Mutating an antibody Fv against a bacterial YheU family protein

The antibody covered a surface near the N-terminus of its target, a bacterial YheU family protein. This surface ran from the opening loop through a helical stretch bearing several glutamates, and took in a neighbouring, largely nonpolar patch where helix met strand. Nothing here was measured in an experiment: all structures and binding effects were computed predictions.

Target sequence: MMDIPYTEISEEALKAIIQEYITREGTEYGIKEYSFEQKIEQIKQQLLKGDIKINFDDETQTCNLVPNR

Starting Fv: VH: QVQLQQSGPRLVRPSQTLSLTCAISGDSVSISGVSWSWIRQSPSRGLEWLGRTFYLGLWINDYAVSVKSRITVNPDTSRNQFTLQLNSVTPEDTALYYCARRPILSPAPSAGGFDYWGQGTLVTVSS VL: QSALTQPASVSGSPGQSITISCTGTSSDVGRYSYFNWYQQHPDKAPKVLLYEVSKRPSGVSSRFSGSKSGNTASLTISGLQAEDQADYHCSSFAKDAQIVFGGGTKLTVL

Predicted structure:
Amino acid sequence: MMDIPYTEISEEALKAIIQEYITREGTEYGIKEYSFEQKIEQIKQQLLKGDIKINFDDETQTCNLVPNR
Amino acid sequence: QVQLQQSGPRLVRPSQTLSLTCAISGDSVSISGVSWSWIRQSPSRGLEWLGRTFYLGLWINDYAVSVKSRITVNPDTSRNQFTLQLNSVTPEDTALYYCARRPILSPAPSAGGFDYWGQGTLVTVSS
Amino acid sequence: QSALTQPASVSGSPGQSITISCTGTSSDVGRYSYFNWYQQHPDKAPKVLLYEVSKRPSGVSSRFSGSKSGNTASLTISGLQAEDQADYHCSSFAKDAQIVFGGGTKLTVL
């Protein structure tokens, strides 16, 4: 398990990581009011606040958005 | 021990594509927590970071603003290498080109150092 | 123009101490307290000397030390030796994952 500082990630790369995560974990959001872009922006703000962090799981080879303790 | 071995042509004509290869031994190009960069050096501009590639469940590329419209950095996991392609070169692109490894440190934000460098390839852009 | 400013040259005599400065010109440069220093001898690739302002990799002499104040990082070399004659480059992050280098400082040991 490895935490990746979001400051090492460009805006384009961060969007790609968030999109992959939402697609893999959040496909159940169907016709909800939140657009894909709105979800990305909400996640970016949580990263800036320090509420969540980016964690890379070596076993699954996936990036995950996890609570920051 | 990690080693980076560069290859590619040393003379390129203006408007052509500069292509260089960096072969890696002692690490995998897809190793987590490590980025792979191209850096060049010229008397007029000193050291210039050009771009990188690294793997975090998907391949991520970041490019310097000055070359972003012309650059591609590609990993090749089957050959354990990564490449630089710089399109539409001019004499201003004449430089000593290096590939380099940089660890990405966790959990704190990090600007970890470039700890392994290729041998350098002097590329001349001229007609 | 580089976002990191270094003096073009510095000189010192064997046994003396010298300091090389590296100053960022943007609020994003040095924002995360990260400055790296590289030593480069003629015809050689740069070698990481210090990372994260003041951390030394294994094999780097304790004669090399680093500090930071605001947007200015400093490399101090104590007990100058002839082998310290080289170019010294500082590096930091700018926004959007940009890595920037200073213009370099040529150190002459007299």
């Amino acid at each position: 398990m490895m935490d990746i500082p979001y400051t090492e990630i460009s805006e384009e790369a961060l969007k790609a990581i968030i999109q992959e995560y939402i697609t893999r974990e959040g496909t159940e959001y169907g016709i909800k009011e939140y657009s894909f872009e709105q979800k990305i922006e909400q996640i970016k703000q949580q990263l800036l606040k320090g509420d969540i962090k980016i964690n890379f799981d070596d076993e699954t080879q996936t990036c995950n958005l996890v609570p920051n303790r | 021990q990690v080693q980076l071995q560069q290859s590619g042509p040393r003379l390129v004509r203006p408007s052509q594509t500069l292509s260089l290869t960096c072969a890696i031994s002692g690490d995998s190009v897809s190793i987590s927590g490590v980025s792979w960069s191209w850096i060049r050096q010229s008397p007029s501009r000193g050291l210039e970071w050009l771009g990188r590639t690294f793997y975090l469940g998907l391949w991520i590329n970041d490019y310097a603003v000055s070359v972003k419209s012309r650059i591609t950095v590609n990993p090749d996991t089957s050959r354990n290498q990564f490449t630089l392609q710089l399109n539409s070169v001019t004499p201003e692109d004449t430089a000593l080109y290096y590939c380099a490894r940089r660890p990405i440190l966790s959990p704190a934000p990090s600007a970890g150092g470039f700890d392994y460098w290729g041998q350098g390839t002097l590329v001349t852009v001229s007609s | 123009q580089s976002a990191l400013t270094q003096p073009a040259s510095v000189s010192g005599s064997p046994g003396q101490s010298i300091t090389i400065s590296c100053t960022g010109t943007s609020s994003d440069v040095g924002r995360y307290s990260y400055f790296n220093w590289y030593q480069q001898h003629p015809d050689k690739a740069p070698k990481v000397l210090l990372y994260e302002v003041s951390k030394r990799p294994s094999g780097v002499s304790s004669r090399f030390s680093g500090s930071k104040s605001g947007n200015t990082a400093s490399l101090t070399i104590s007990g100058l030796q002839a082998e310290d004659q080289a170019d010294y480059h500082c590096s930091s992050f700018a926004k959007d994952a940009q890595i920037v280098f200073g213009g370099g400082t040529k150190l002459t040991v007299l």

Residues are numbered sequentially along each chain, without an antibody numbering scheme, and antibody residues are marked heavy or light. At the start, CDR-H2 lay against target I4, I9, A13, A16, I17, F56 and C63, while CDR-H3 and the light chain met the stretch from target D3 to E11. Each mutant was built on and compared with the current lead, initially this Fv.

Light Y32->F ranked about level with the current lead and was not kept. This CDR-L1 ring rested against target T7 with or without its hydroxyl, suggesting that the hydroxyl added little. A hydrogen bond also appeared between heavy S32 and target Q61, without evident benefit.

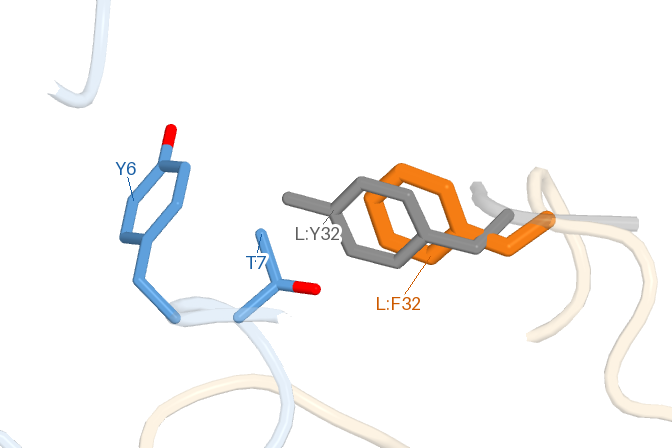
Light Y32->F beside target Y6 and T7, with the old side chain in gray, the new one in orange and target residues in blue. Only one of the repeated predictions is pictured each time, with dashes for its possible hydrogen bonds; the text follows the consensus of the predictions, so the two can differ.

Heavy L58->R made no real difference in silico, so leucine stayed. In CDR-H2, the leucine had packed against target A16, which the arginine only grazed. Heavy S106 gained a backbone hydrogen bond with target D3, while heavy I60 lost contact with target I17 and heavy K68 lost its salt bridge to target E12. These shifts may have offset one another or mattered little.

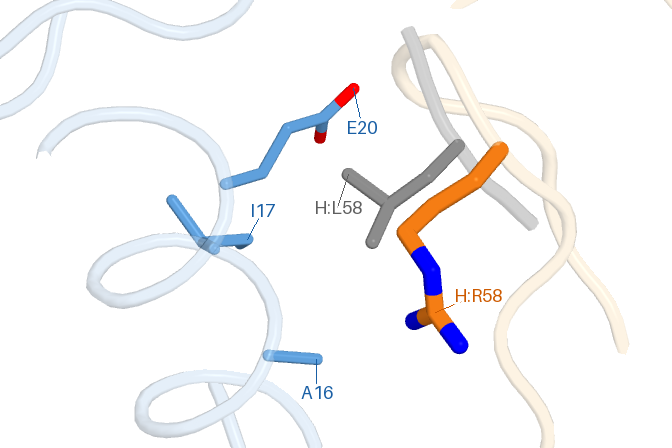
Heavy L58->R with target A16, I17 and E20.

Heavy L56->D was predicted to bind far more weakly. This CDR-H2 leucine had nestled among target I4, F56 and C63, and with aspartate the complex could not be modelled reliably. Burying a carboxylate among nonpolar groups strips it of water without supplying a partner, a likely reason for the drop.

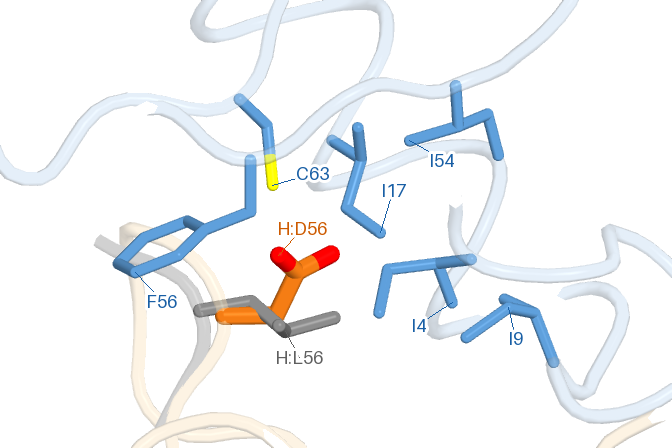
Heavy L56->D laid onto the earlier design's pose, among target residues including I4, F56 and C63.

Heavy G57->W ranked worse. The glycine, next along CDR-H2, had only brushed target F56 and Q61, and the mutant's placement was uncertain. There may have been no room for a large ring, or the loop may have needed a backbone shape that glycine adopts most easily.

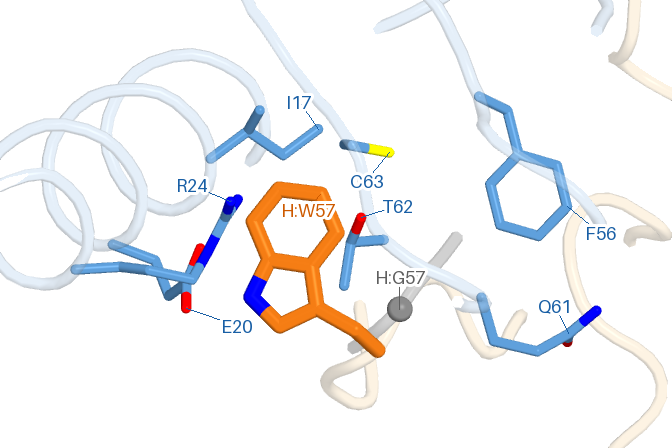
Heavy G57->W with target residues including E20, F56 and Q61.

Light A97->Q was equivalent by the score and was left behind. The CDR-L3 alanine had touched target S10, whereas glutamine lay along target E8, I9 and S10 and hydrogen-bonded to the backbone of T7 and I9. However, heavy I60, D62 and K68 lost their respective contacts with target I17, S10 and E12. Local gains have to be weighed against losses across the whole interface.

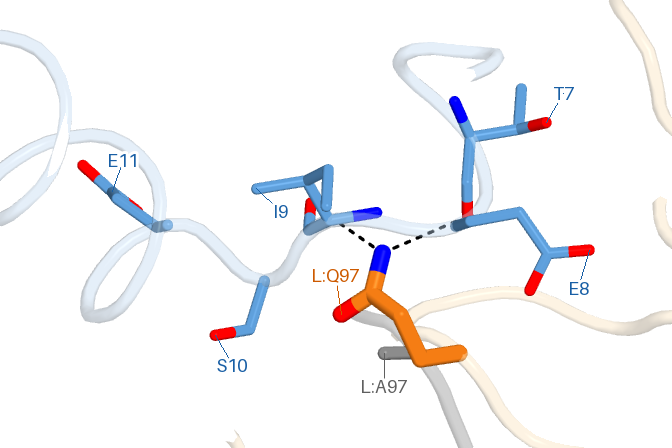
Light A97->Q alongside target T7 through E11.

Heavy G57->R underperformed in silico. Glycine's glancing contact with target F56 and Q61 gave way to a complex with no dependable arrangement. A flexible, charged side chain thus fared like the aromatic one, hinting at a constraint of space or loop shape.

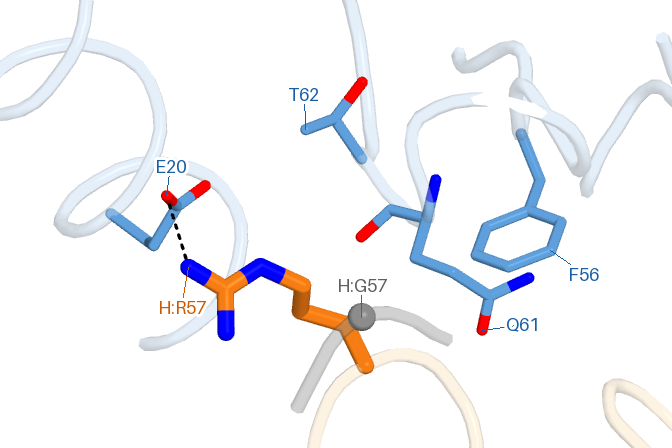
Heavy G57->R with target E20, F56, Q61 and T62.

Heavy L105->N was predicted to bind more tightly and became the current lead. The CDR-H3 leucine had scarcely reached target D3 and P5, while asparagine settled against target M2. A polar amide may have suited this spot better than a hydrophobic group with little to bury itself against.

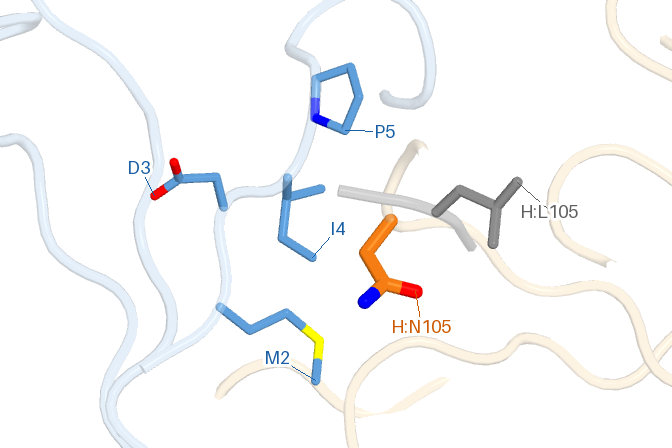
Heavy L105->N beside target M2, D3, I4 and P5.

Heavy S32->G ranked better and was carried forward with heavy N105. In the current lead, this CDR-H1 serine had contacted target M2 and F56 and hydrogen-bonded to target D58, whereas glycine only skimmed M2 and F56. The contacts did not explain the gain, although glycine might have relieved crowding or backbone strain.

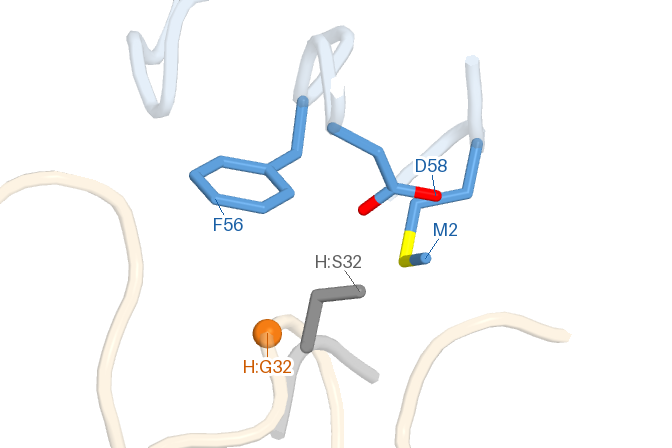
Heavy S32->G with target M2, F56 and D58.

Heavy L56->D, repeated on the updated lead, was far inferior by the score. Leucine had been resting on target I4 and F56, and aspartate again left no trustworthy model of the complex. The changes in the other loops apparently did nothing to make this nonpolar patch accept a charge.

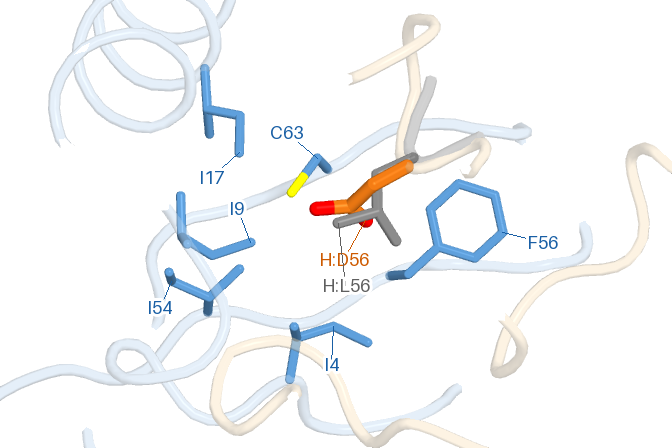
Heavy L56->D laid onto the earlier design's pose, with target residues including I4, I9 and F56.

Heavy R102->N ranked far worse. The CDR-H3 arginine had formed a salt bridge with target E8, while the shorter, neutral asparagine made no lasting contact. Heavy R52 lost its own salt bridge to E8 as well, suggesting that the two arginines held the glutamate together. A new contact between light A97 and target I9 did not compensate.

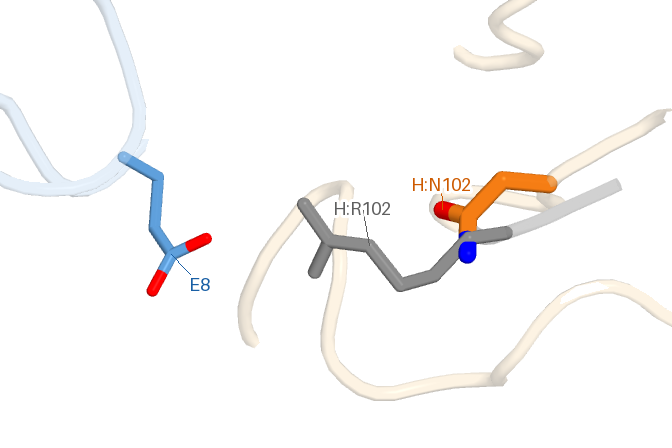
Heavy R102->N and target E8.

Heavy I104->Y underperformed by a wide margin in silico. Isoleucine in CDR-H3 had fitted against target I4 and E8, but the larger tyrosine hardly met either. Heavy L56 gained contact with target C63 and light Y34 with target E8, yet the salt bridge from heavy R52 to E8 disappeared. The rigid ring probably disturbed the fit around that glutamate.

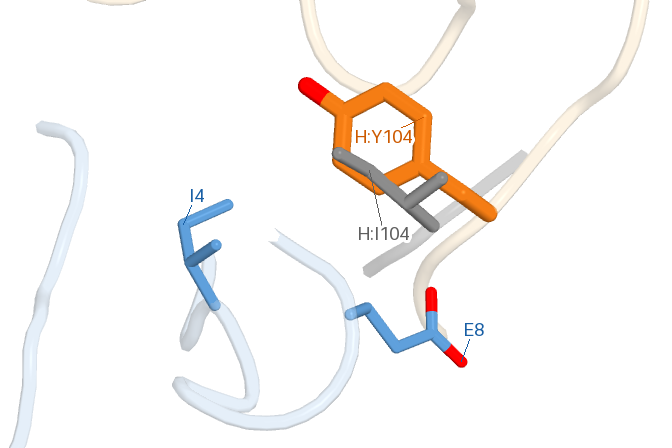
Heavy I104->Y with target I4 and E8.

Light V53->A left predicted binding essentially unchanged and was not adopted. Neither side chain at this CDR-L2 position made steady contact with the target, which presumably explains why trimming it mattered so little.

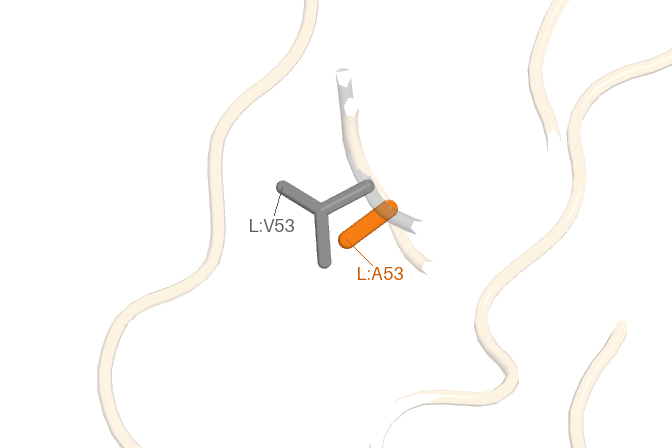
Light V53->A, with no target residue close enough to be drawn.

Light D96->H was predicted to bind much more weakly. The CDR-L3 aspartate had sat against target S10 and hydrogen-bonded to the backbone of target E11, and the histidine mutant could not be placed with confidence. Aspartate is well suited to the exposed backbone NH groups at the start of a helix, a role that a bulkier, mostly neutral ring probably could not fill.

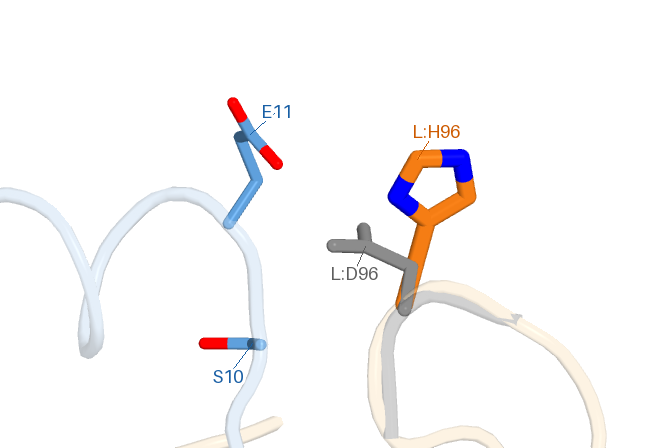
Light D96->H beside target S10 and E11.

Heavy G57->L ranked far worse. Where glycine had lightly touched target F56 and Q61, leucine yielded no reliable binding geometry. Aromatic, charged and aliphatic replacements had now all lost ground, which pointed to a need for glycine's small size or backbone freedom.

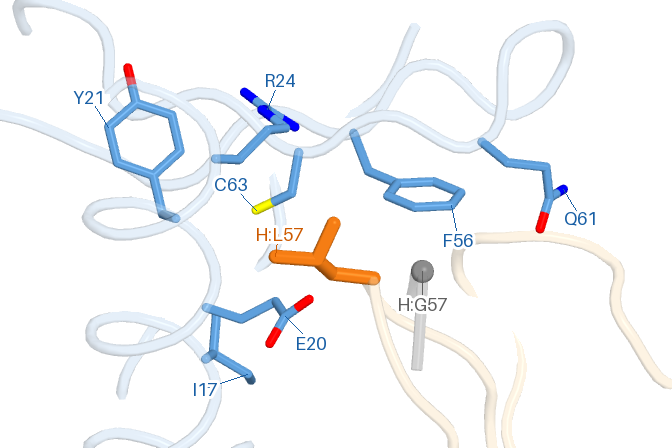
Heavy G57->L with target residues including I17, F56 and Q61.

Heavy R52->S was inferior by the score. This CDR-H2 arginine had held target E8 through both a salt bridge and a hydrogen bond to its backbone, and serine kept neither. Heavy D62 made additional contact with target S10, and light A97 with target I9, but these apparently could not replace the charge pair.

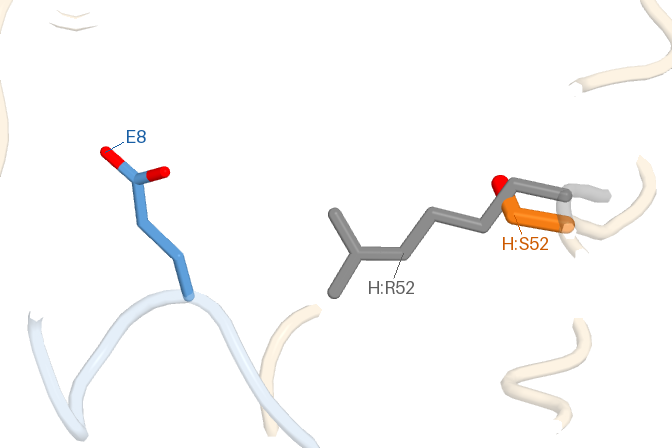
Heavy R52->S and target E8.

Light A97->K underperformed in silico. Unlike alanine, which met only target S10, lysine stretched along target T7 to S10 and hydrogen-bonded to the T7 backbone. Meanwhile heavy F54 lost target I9, and light D96 lost its hold on target S10 and E11. Glutamine had spared those contacts, which may be why it was tolerated and lysine was not.

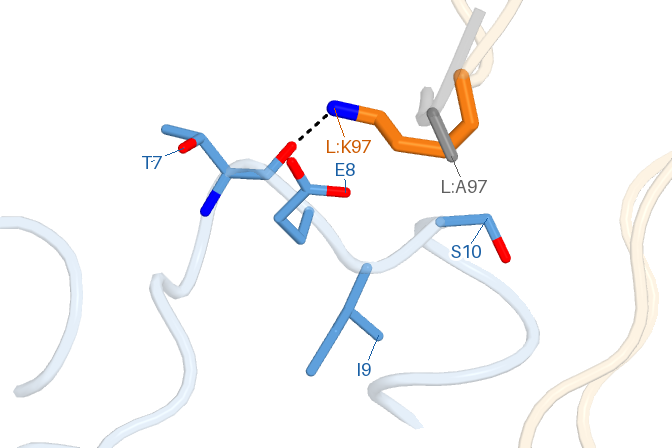
Light A97->K alongside target T7, E8, I9 and S10.

Light F93->L was superior by the score and became the current lead. By this stage the CDR-L3 phenylalanine made only marginal contact with target E8, whereas leucine packed against it. Heavy L56 regained target C63 and light Y32 regained target T7, so the smaller side chain may have let the surrounding loops seat more closely.

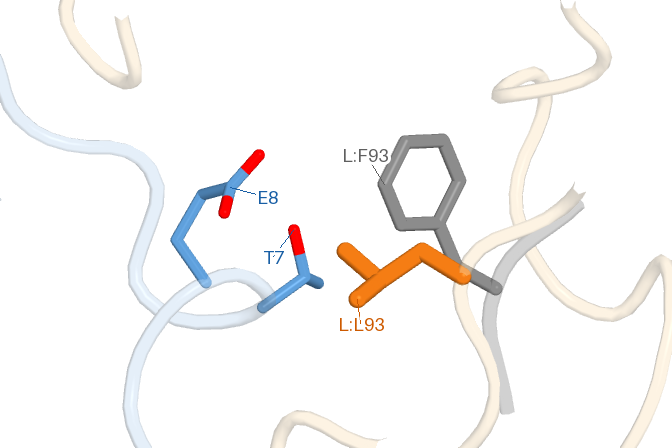
Light F93->L with target T7 and E8.

The best design overall carried heavy S32->G + heavy L105->N + light F93->L. It ranked far better than the starting Fv, and its interface was predicted with confidence.

Final Fv: VH: QVQLQQSGPRLVRPSQTLSLTCAISGDSVSIGGVSWSWIRQSPSRGLEWLGRTFYLGLWINDYAVSVKSRITVNPDTSRNQFTLQLNSVTPEDTALYYCARRPINSPAPSAGGFDYWGQGTLVTVSS VL: QSALTQPASVSGSPGQSITISCTGTSSDVGRYSYFNWYQQHPDKAPKVLLYEVSKRPSGVSSRFSGSKSGNTASLTISGLQAEDQADYHCSSLAKDAQIVFGGGTKLTVL

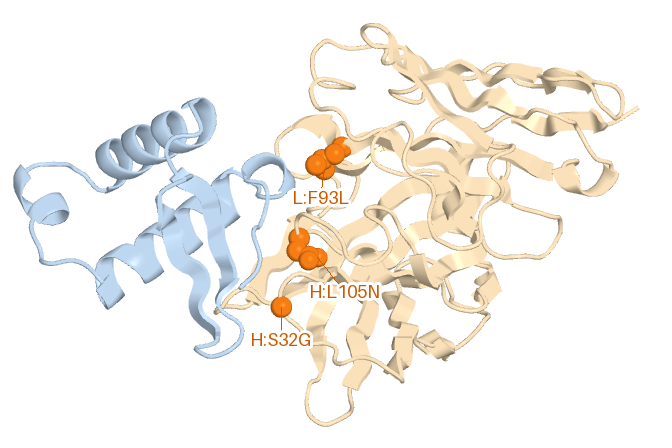
The whole final complex, with the target in pale blue, the antibody in pale orange and the side chains that differ from the start as orange spheres.

Against this target, the predictions favored a binder that enclosed target E8, with long, positive arginines at heavy 52 and 102 and compact aliphatic side chains beside them. Isoleucine at heavy 104 and leucine at light 93 each outranked an aromatic alternative. The predictions also favored hydrophobic leucine at heavy 56 for the patch of target I4, F56 and C63, glycine at heavy 57, and aspartate at light 96 to meet the backbone of target E11. Near target M2, they preferred glycine at heavy 32 and asparagine at heavy 105.

The changes to avoid, by the same predictions, were a negative charge at heavy 56, bulk at heavy 57 or 104, removal of either arginine, histidine at light 96, and lysine at light 97, where extra contacts came with the loss of neighbouring ones.